Scientist: The target is a DUF4440 domain-containing protein from Dyadobacter: MKSKINGIPMKKIVLFSFLTFCSFCSYAQASFSRPQDATECSNTFFKAMLDEDTNMLNDILSDDFSIVSFDGQQVDREMLTQGVAQGYITVDSGMISSTRTKNYGDVGVITGTWNVRGKIENNSFQNAVTYTVVSVKKGGSWKISTVQLTPVR

The starting minibinder is: GPYVKLYLKNGAEITIELKERNGKHFLVSVVKKGGNMRMIKMEVTIEEFKELVRDFVEYVRENDMLKEPVEYSEEMLKVLNQ

Predicted starting complex, target first:
Amino acid sequence: MKSKINGIPMKKIVLFSFLTFCSFCSYAQASFSRPQDATECSNTFFKAMLDEDTNMLNDILSDDFSIVSFDGQQVDREMLTQGVAQGYITVDSGMISSTRTKNYGDVGVITGTWNVRGKIENNSFQNAVTYTVVSVKKGGSWKISTVQLTPVR
Amino acid sequence: GPYVKLYLKNGAEITIELKERNGKHFLVSVVKKGGNMRMIKMEVTIEEFKELVRDFVEYVRENDMLKEPVEYSEEMLKVLNQ
């Protein structure tokens, strides 16, 4: 086994295990009747953090956006996007689960669980957090106004 | 950008992308199933990326897991044919 592992790229083992395991494992989830755009806006935020995609963040974050991080620190739009652009904050993997969306017309409140691994200032972290994302539709597009991350424990 | 998308018989949707940032390349993959979304990012060379994608697609085909033919972006086809 050790010699086969040394002859096979570790990245292949990690990727295949992740893809096959995630494809076969499913969490029970209640169906929701809600606008896909608000939920997709929330999913896009988490994907943009993984991608380190500051252009996407600029597109989906409102001008007055803020996030309360899992350490309790409030971070505004510019601090978040600059931190991502400079590599001070990176996300290496994550799982979004138990997503629920409450729709109030032009406001969507999206909650769920985010299991996330990444780095802050070169220090690795792995946290399970619950999240609340407030999305607001203005001018025909959904923007994120607020994210609250709450540590599980 | 370059992506491949797989639609599996069990309802999972898998996207694998090649991303570039600051001269480095990353494999980014998202698996969606049952309302859940799982994501991974790992640094790769172009040659590693090509091998990983080819091997995974072959694995899925050999195990008869596909609901539909694999979807390739034009950019992905260029990457794989280099």

Colleague: The structures and binding effects here may be plausible, but all are computed, not measured.

Scientist: How do you rate V30W+K33I as a change to the binder?

Colleague: Very harmful, by prediction. In the template, our best design so far, V30 rests against target K47, and K33 hydrogen-bonds to the backbone of target S23. The candidate has no reliable docked structure, so neither swap can be singled out.

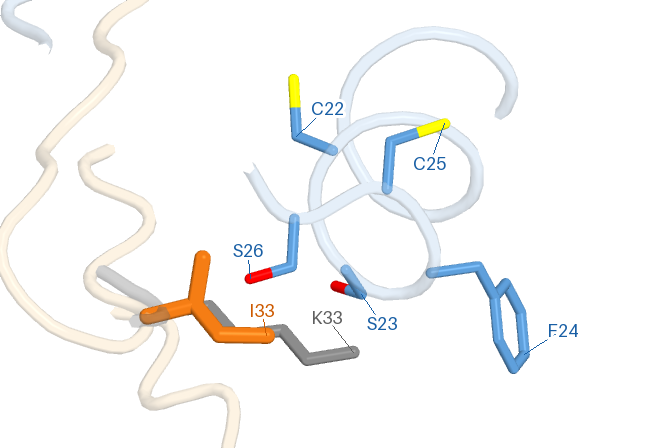
K33I overlaid on the template's pose near target C22 and S23, with the old side chain gray, the new orange and target residues blue. Dashes in these pictures mark polar contacts in a single prediction; the discussion ignores those that don't recur across predictions.

Scientist: Is K41I+E43L an upgrade?

Colleague: No, a large predicted downgrade. K41, on binder strand 4, hydrogen-bonds to the backbones of target L50, V91 and D92 and forms a salt bridge with target E52. E43's backbone bonds to target K11. Isoleucine cannot supply lysine's polar side-chain contacts, which may matter, but this candidate's placement is also uncertain.

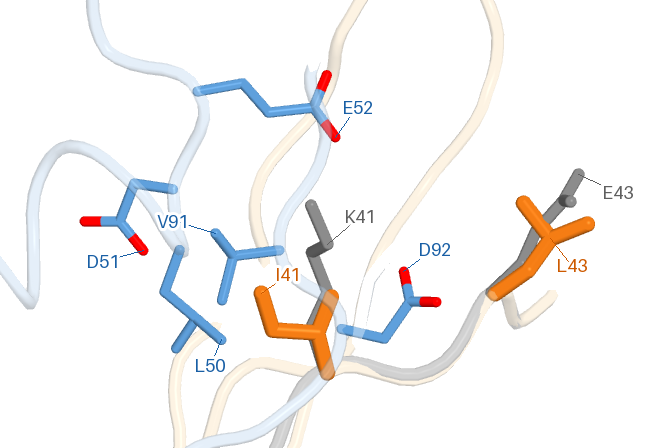
K41I+E43L overlaid on the template's pose near target L50, E52 and D92.

Scientist: Does S29M improve the fit?

Colleague: Yes, modelled binding improves. On strand 3, serine only grazes target L19, whereas methionine reaches target L15 and F18. The longer, nonpolar chain probably fills space against that hydrophobic helix, though nearby contacts shift too. This becomes the template.

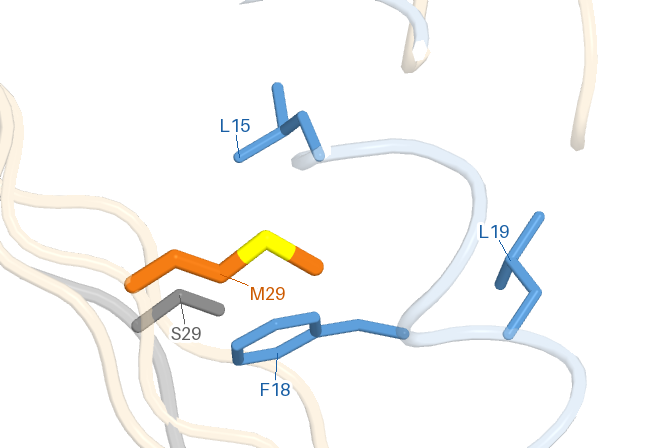
S29M beside target L15, F18 and L19.

Scientist: Would you expect M39D to destabilise the complex?

Colleague: Yes, that is the prediction. M39, on strand 4, lies against target F46, L50 and G94. Aspartate keeps L50 and adds a hydrogen bond to G94's backbone, but loses F46. A short, charged group seems a poor match for this greasy site.

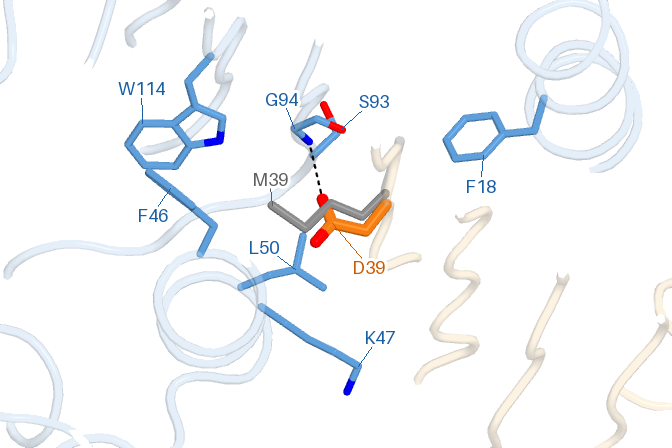
M39D near target F46, L50 and G94.

Scientist: Does M39A bind more tightly than the template?

Colleague: No, predicted binding is much weaker. Alanine merely brushes target F18, L50 and G94, losing both the F46 contact and the backbone bond to G94. Being nonpolar is apparently insufficient without reach.

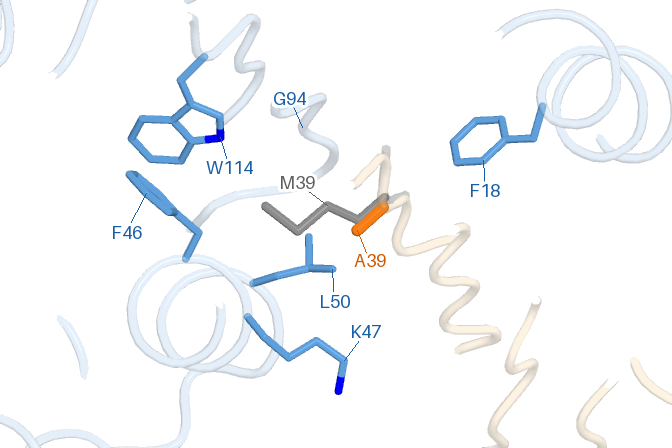
M39A near target F18, F46, L50 and G94.

Scientist: What is your rating of A12S+R38M?

Colleague: Beneficial, most likely. On strand 2, serine touches target C22 as alanine did. On strand 4, methionine keeps arginine's neighbours, target F18, F21 and M95. Removing a charge from those nonpolar surroundings may help, but the contacts don't assign credit. Both swaps enter the template.

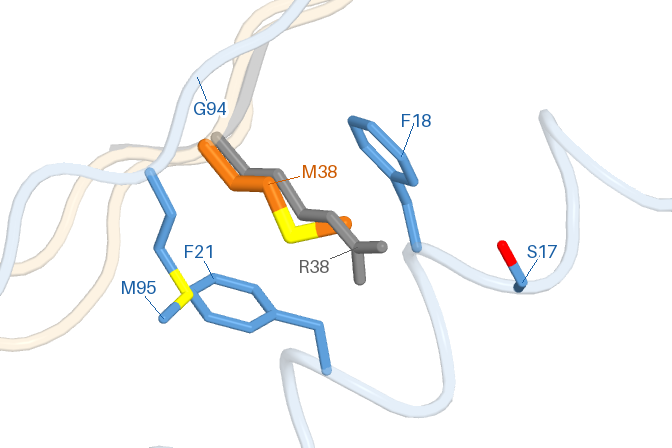
R38M beside target F18, F21 and M95.

Scientist: Would E48V be an upgrade?

Colleague: No, more of a predicted sidegrade. On binder helix 1, valine keeps the contact with target I8 but gives up the salt bridge to target K11, so that charge pair looks dispensable. The template stands.

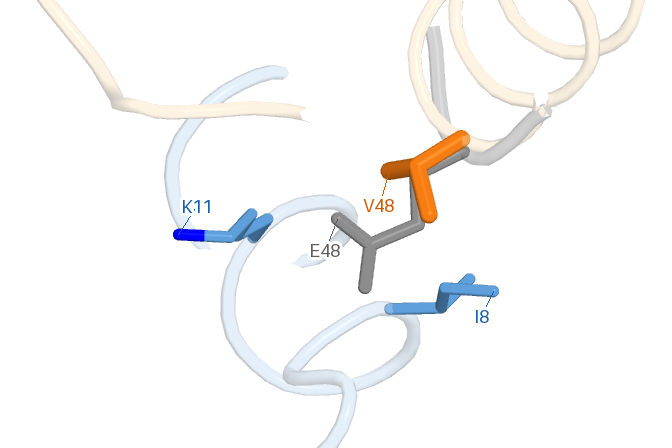
E48V near target I8 and K11.

Scientist: Does N36S+M38Q improve complementarity?

Colleague: No, computed binding is about unchanged. At 36, on strand 4, serine keeps target S97, trades C25 for F21 and loses a hydrogen bond to S98's backbone. Glutamine keeps target F18 and F21 but loses M95. Uncharged polar residues seem tolerable in this pairing, though we keep neither.

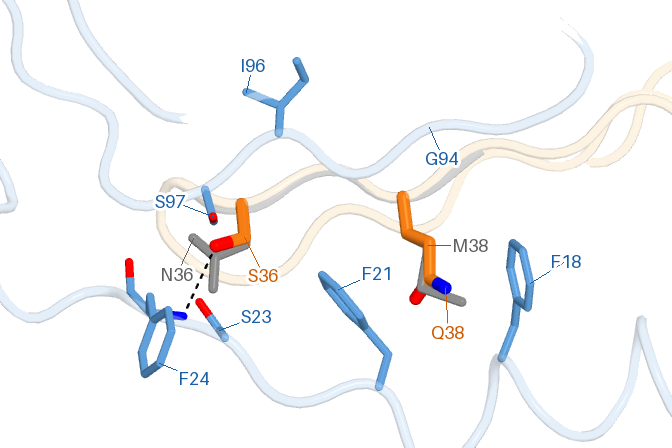
N36S+M38Q near target F18, F21 and S97.

Scientist: Should K32R+N36V destabilise the complex?

Colleague: No, it is likely stabilised. Arginine, on strand 3, preserves lysine's salt bridge to target E40. Valine gives up target C25 and the S98 bond to sit against M95 and S97. Binder R21 also gains a bond to target V84's backbone. Valine suits strands and nonpolar neighbours, but either swap could be responsible. Both join the template.

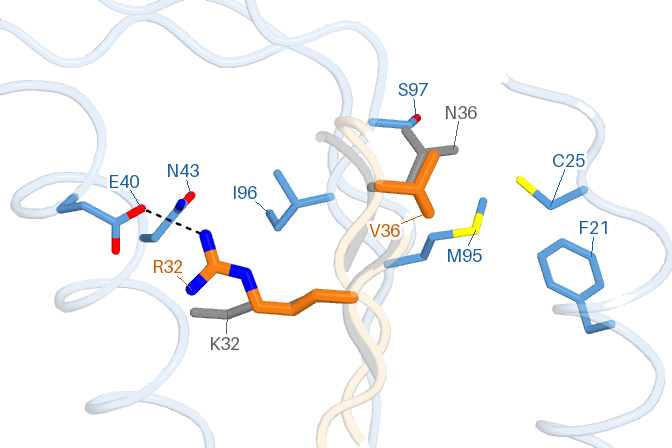
K32R+N36V near target E40, M95 and S97.

Scientist: Is binding tighter with S12L+V30L?

Colleague: No, it is predicted to be weaker. Leucine at 12 meets target L19, F21 and C22, where serine hardly reached C22. Leucine at 30, however, loses valine's hold on target K47. That loss may outweigh the new packing, or the extra bulk at 12 may itself be unwelcome.

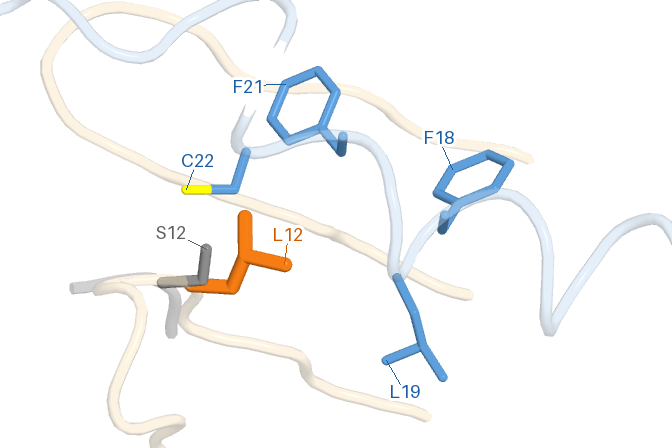
S12L beside target L19, F21 and C22.

Scientist: How would you rate V28Y+M42Y?

Colleague: Most likely very harmful. On strand 3, Y28 presses against target L50 and D51, which valine only skimmed. On strand 4, Y42 retains methionine's partners, target K11, V14 and L15. Binder F56 loses target L15. The rings may crowd the interface, but the contacts don't account for so large a drop.

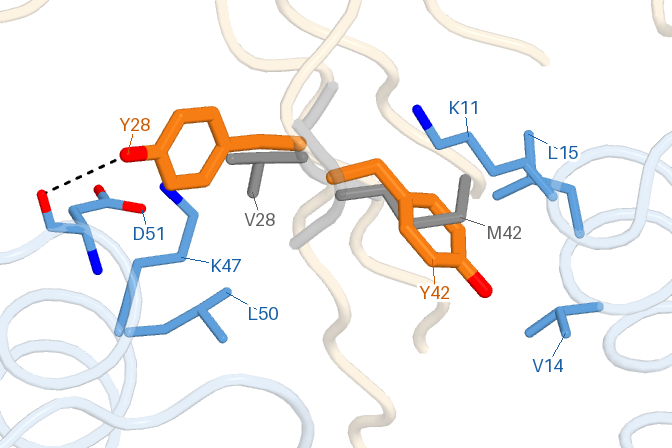
V28Y+M42Y near target K11, L15, L50 and D51.

Scientist: Is V36N+M38R an upgrade?

Colleague: No, a predicted downgrade. Restoring these starting residues gives N36 hydrogen bonds to target S98 and T99 but costs its M95 contact, while R38 touches target F18, F21 and M95 as methionine did. Extra hydrogen bonds may not repay putting polarity and charge beside that hydrophobic patch.

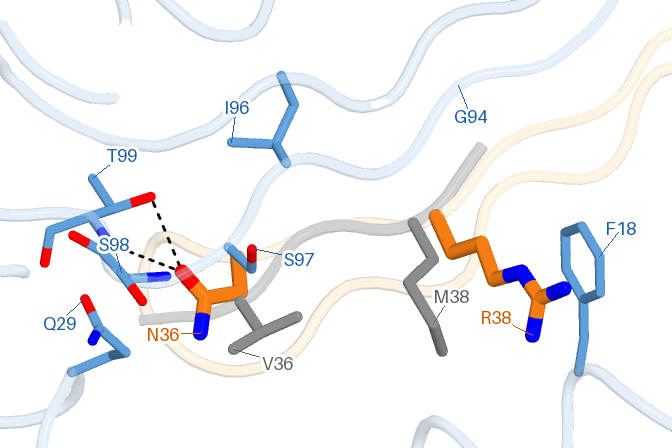
V36N+M38R near target F18, S98 and T99.

Scientist: Does M39Y make a better fit?

Colleague: No, modelled binding worsens sharply. Tyrosine keeps target L50, adds contacts with S93 and G94 and hydrogen-bonds to W114, yet loses F46 and K47. The rigid ring probably cannot settle where flexible methionine does.

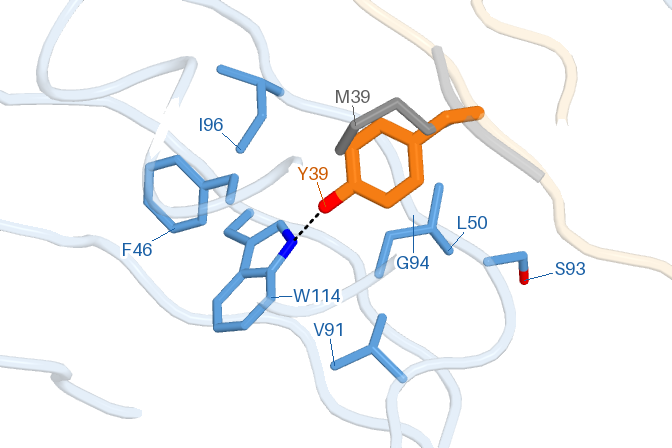
M39Y among target F46, L50, S93 and W114.

Scientist: Would you expect M37W+M39E to destabilise the complex?

Colleague: Yes, severely, by prediction. Tryptophan keeps methionine's contacts with target N43 and I96 and adds K47. Glutamate keeps target L50 but loses F46 and K47. The other replacements at 39 also lost F46, so I suspect glutamate, although tryptophan's effect isn't isolated.

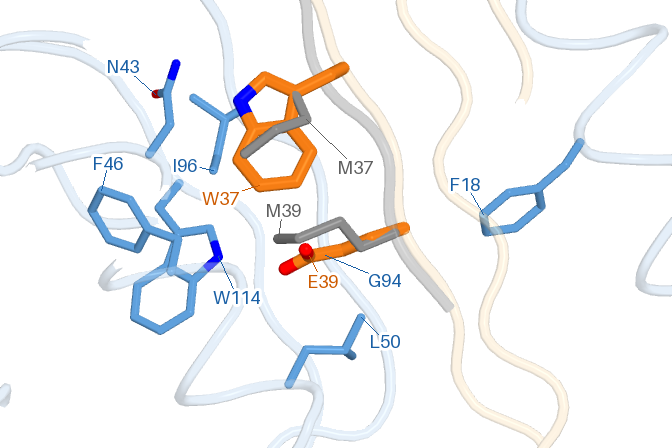
M37W+M39E near target N43, F46, L50 and I96.

Scientist: Does L52Y+Y59H bind more tightly?

Colleague: No, predicted binding is essentially unchanged. On helix 1, Y52 adds target P9 to leucine's K11 and K12 contacts, while the smaller H59 keeps target F16 but loses L19. Binder E51 gains a salt bridge to target K12 as binder E48 loses its own to K11. These trades may cancel, and the template stays.

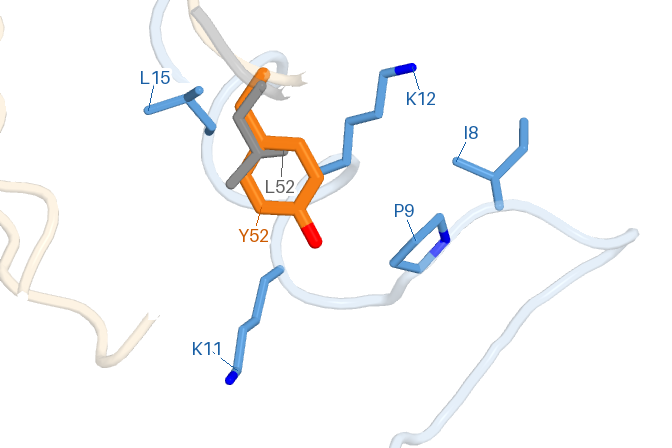
L52Y near target P9, K11 and K12.

Scientist: How do you rate L52Y+F56V?

Colleague: Neutral, most likely. Y52 now adds target L15 to K11 and K12, and valine still reaches phenylalanine's partners, target L15, F16 and L19. This helix face seems to tolerate some redistribution of bulk. Neither swap is kept.

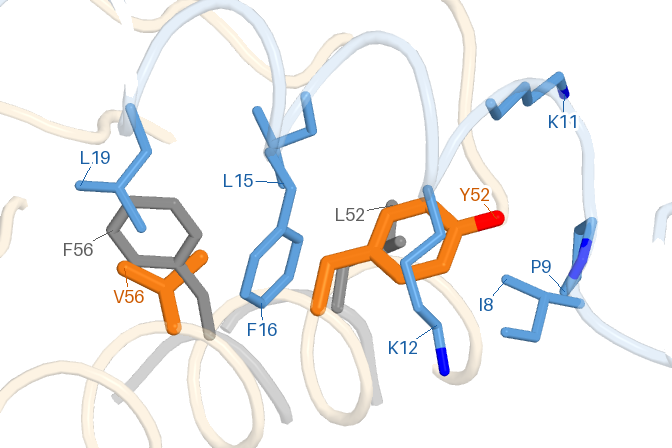
L52Y+F56V near target K12, L15, F16 and L19.

Scientist: Which design is best overall?

Colleague: The template carrying A12S+S29M+K32R+N36V+R38M, predicted to bind far better than the start, with a confidently modelled interface: GPYVKLYLKNGSEITIELKERNGKHFLVMVVRKGGVMMMIKMEVTIEEFKELVRDFVEYVRENDMLKEPVEYSEEMLKVLNQ

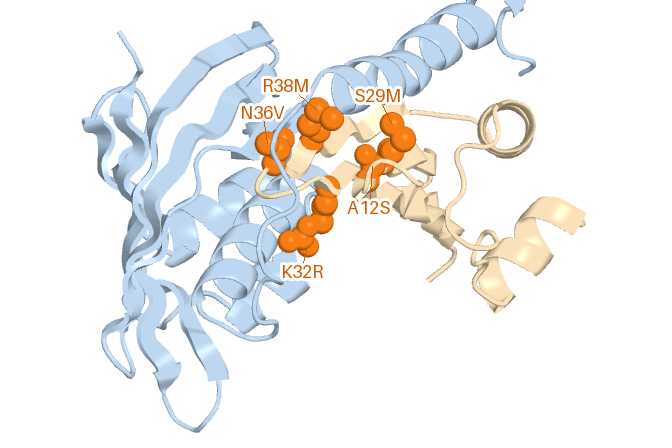
The final complex, with the target pale blue, the binder pale orange and side chains differing from the start as orange spheres.

Scientist: What does this target want from a binder?

Colleague: The predictions favor a binder strand whose backbone pairs with target D92, G94 and I96 through positions 41, 39 and 37. They favor long, flexible, nonpolar side chains: methionine at 39 against target F46 and L50, and at 29 against target L15 and F18. Valine at 36 and methionine at 38 appear to suit the patch around target M95, though that evidence comes from paired swaps.

Charges are complementary in the final model, with binder K41 meeting target E52 and binder R32 meeting target E40. Helix positions 48, 52, 56 and 59 look more forgiving.

Above all, the predictions argue against small, acidic or aromatic replacements at 39. They also caution against added bulk at 28, 30 and 42, or hydrophobic replacements at 33, 41 and 43, although each of those changed only alongside another swap.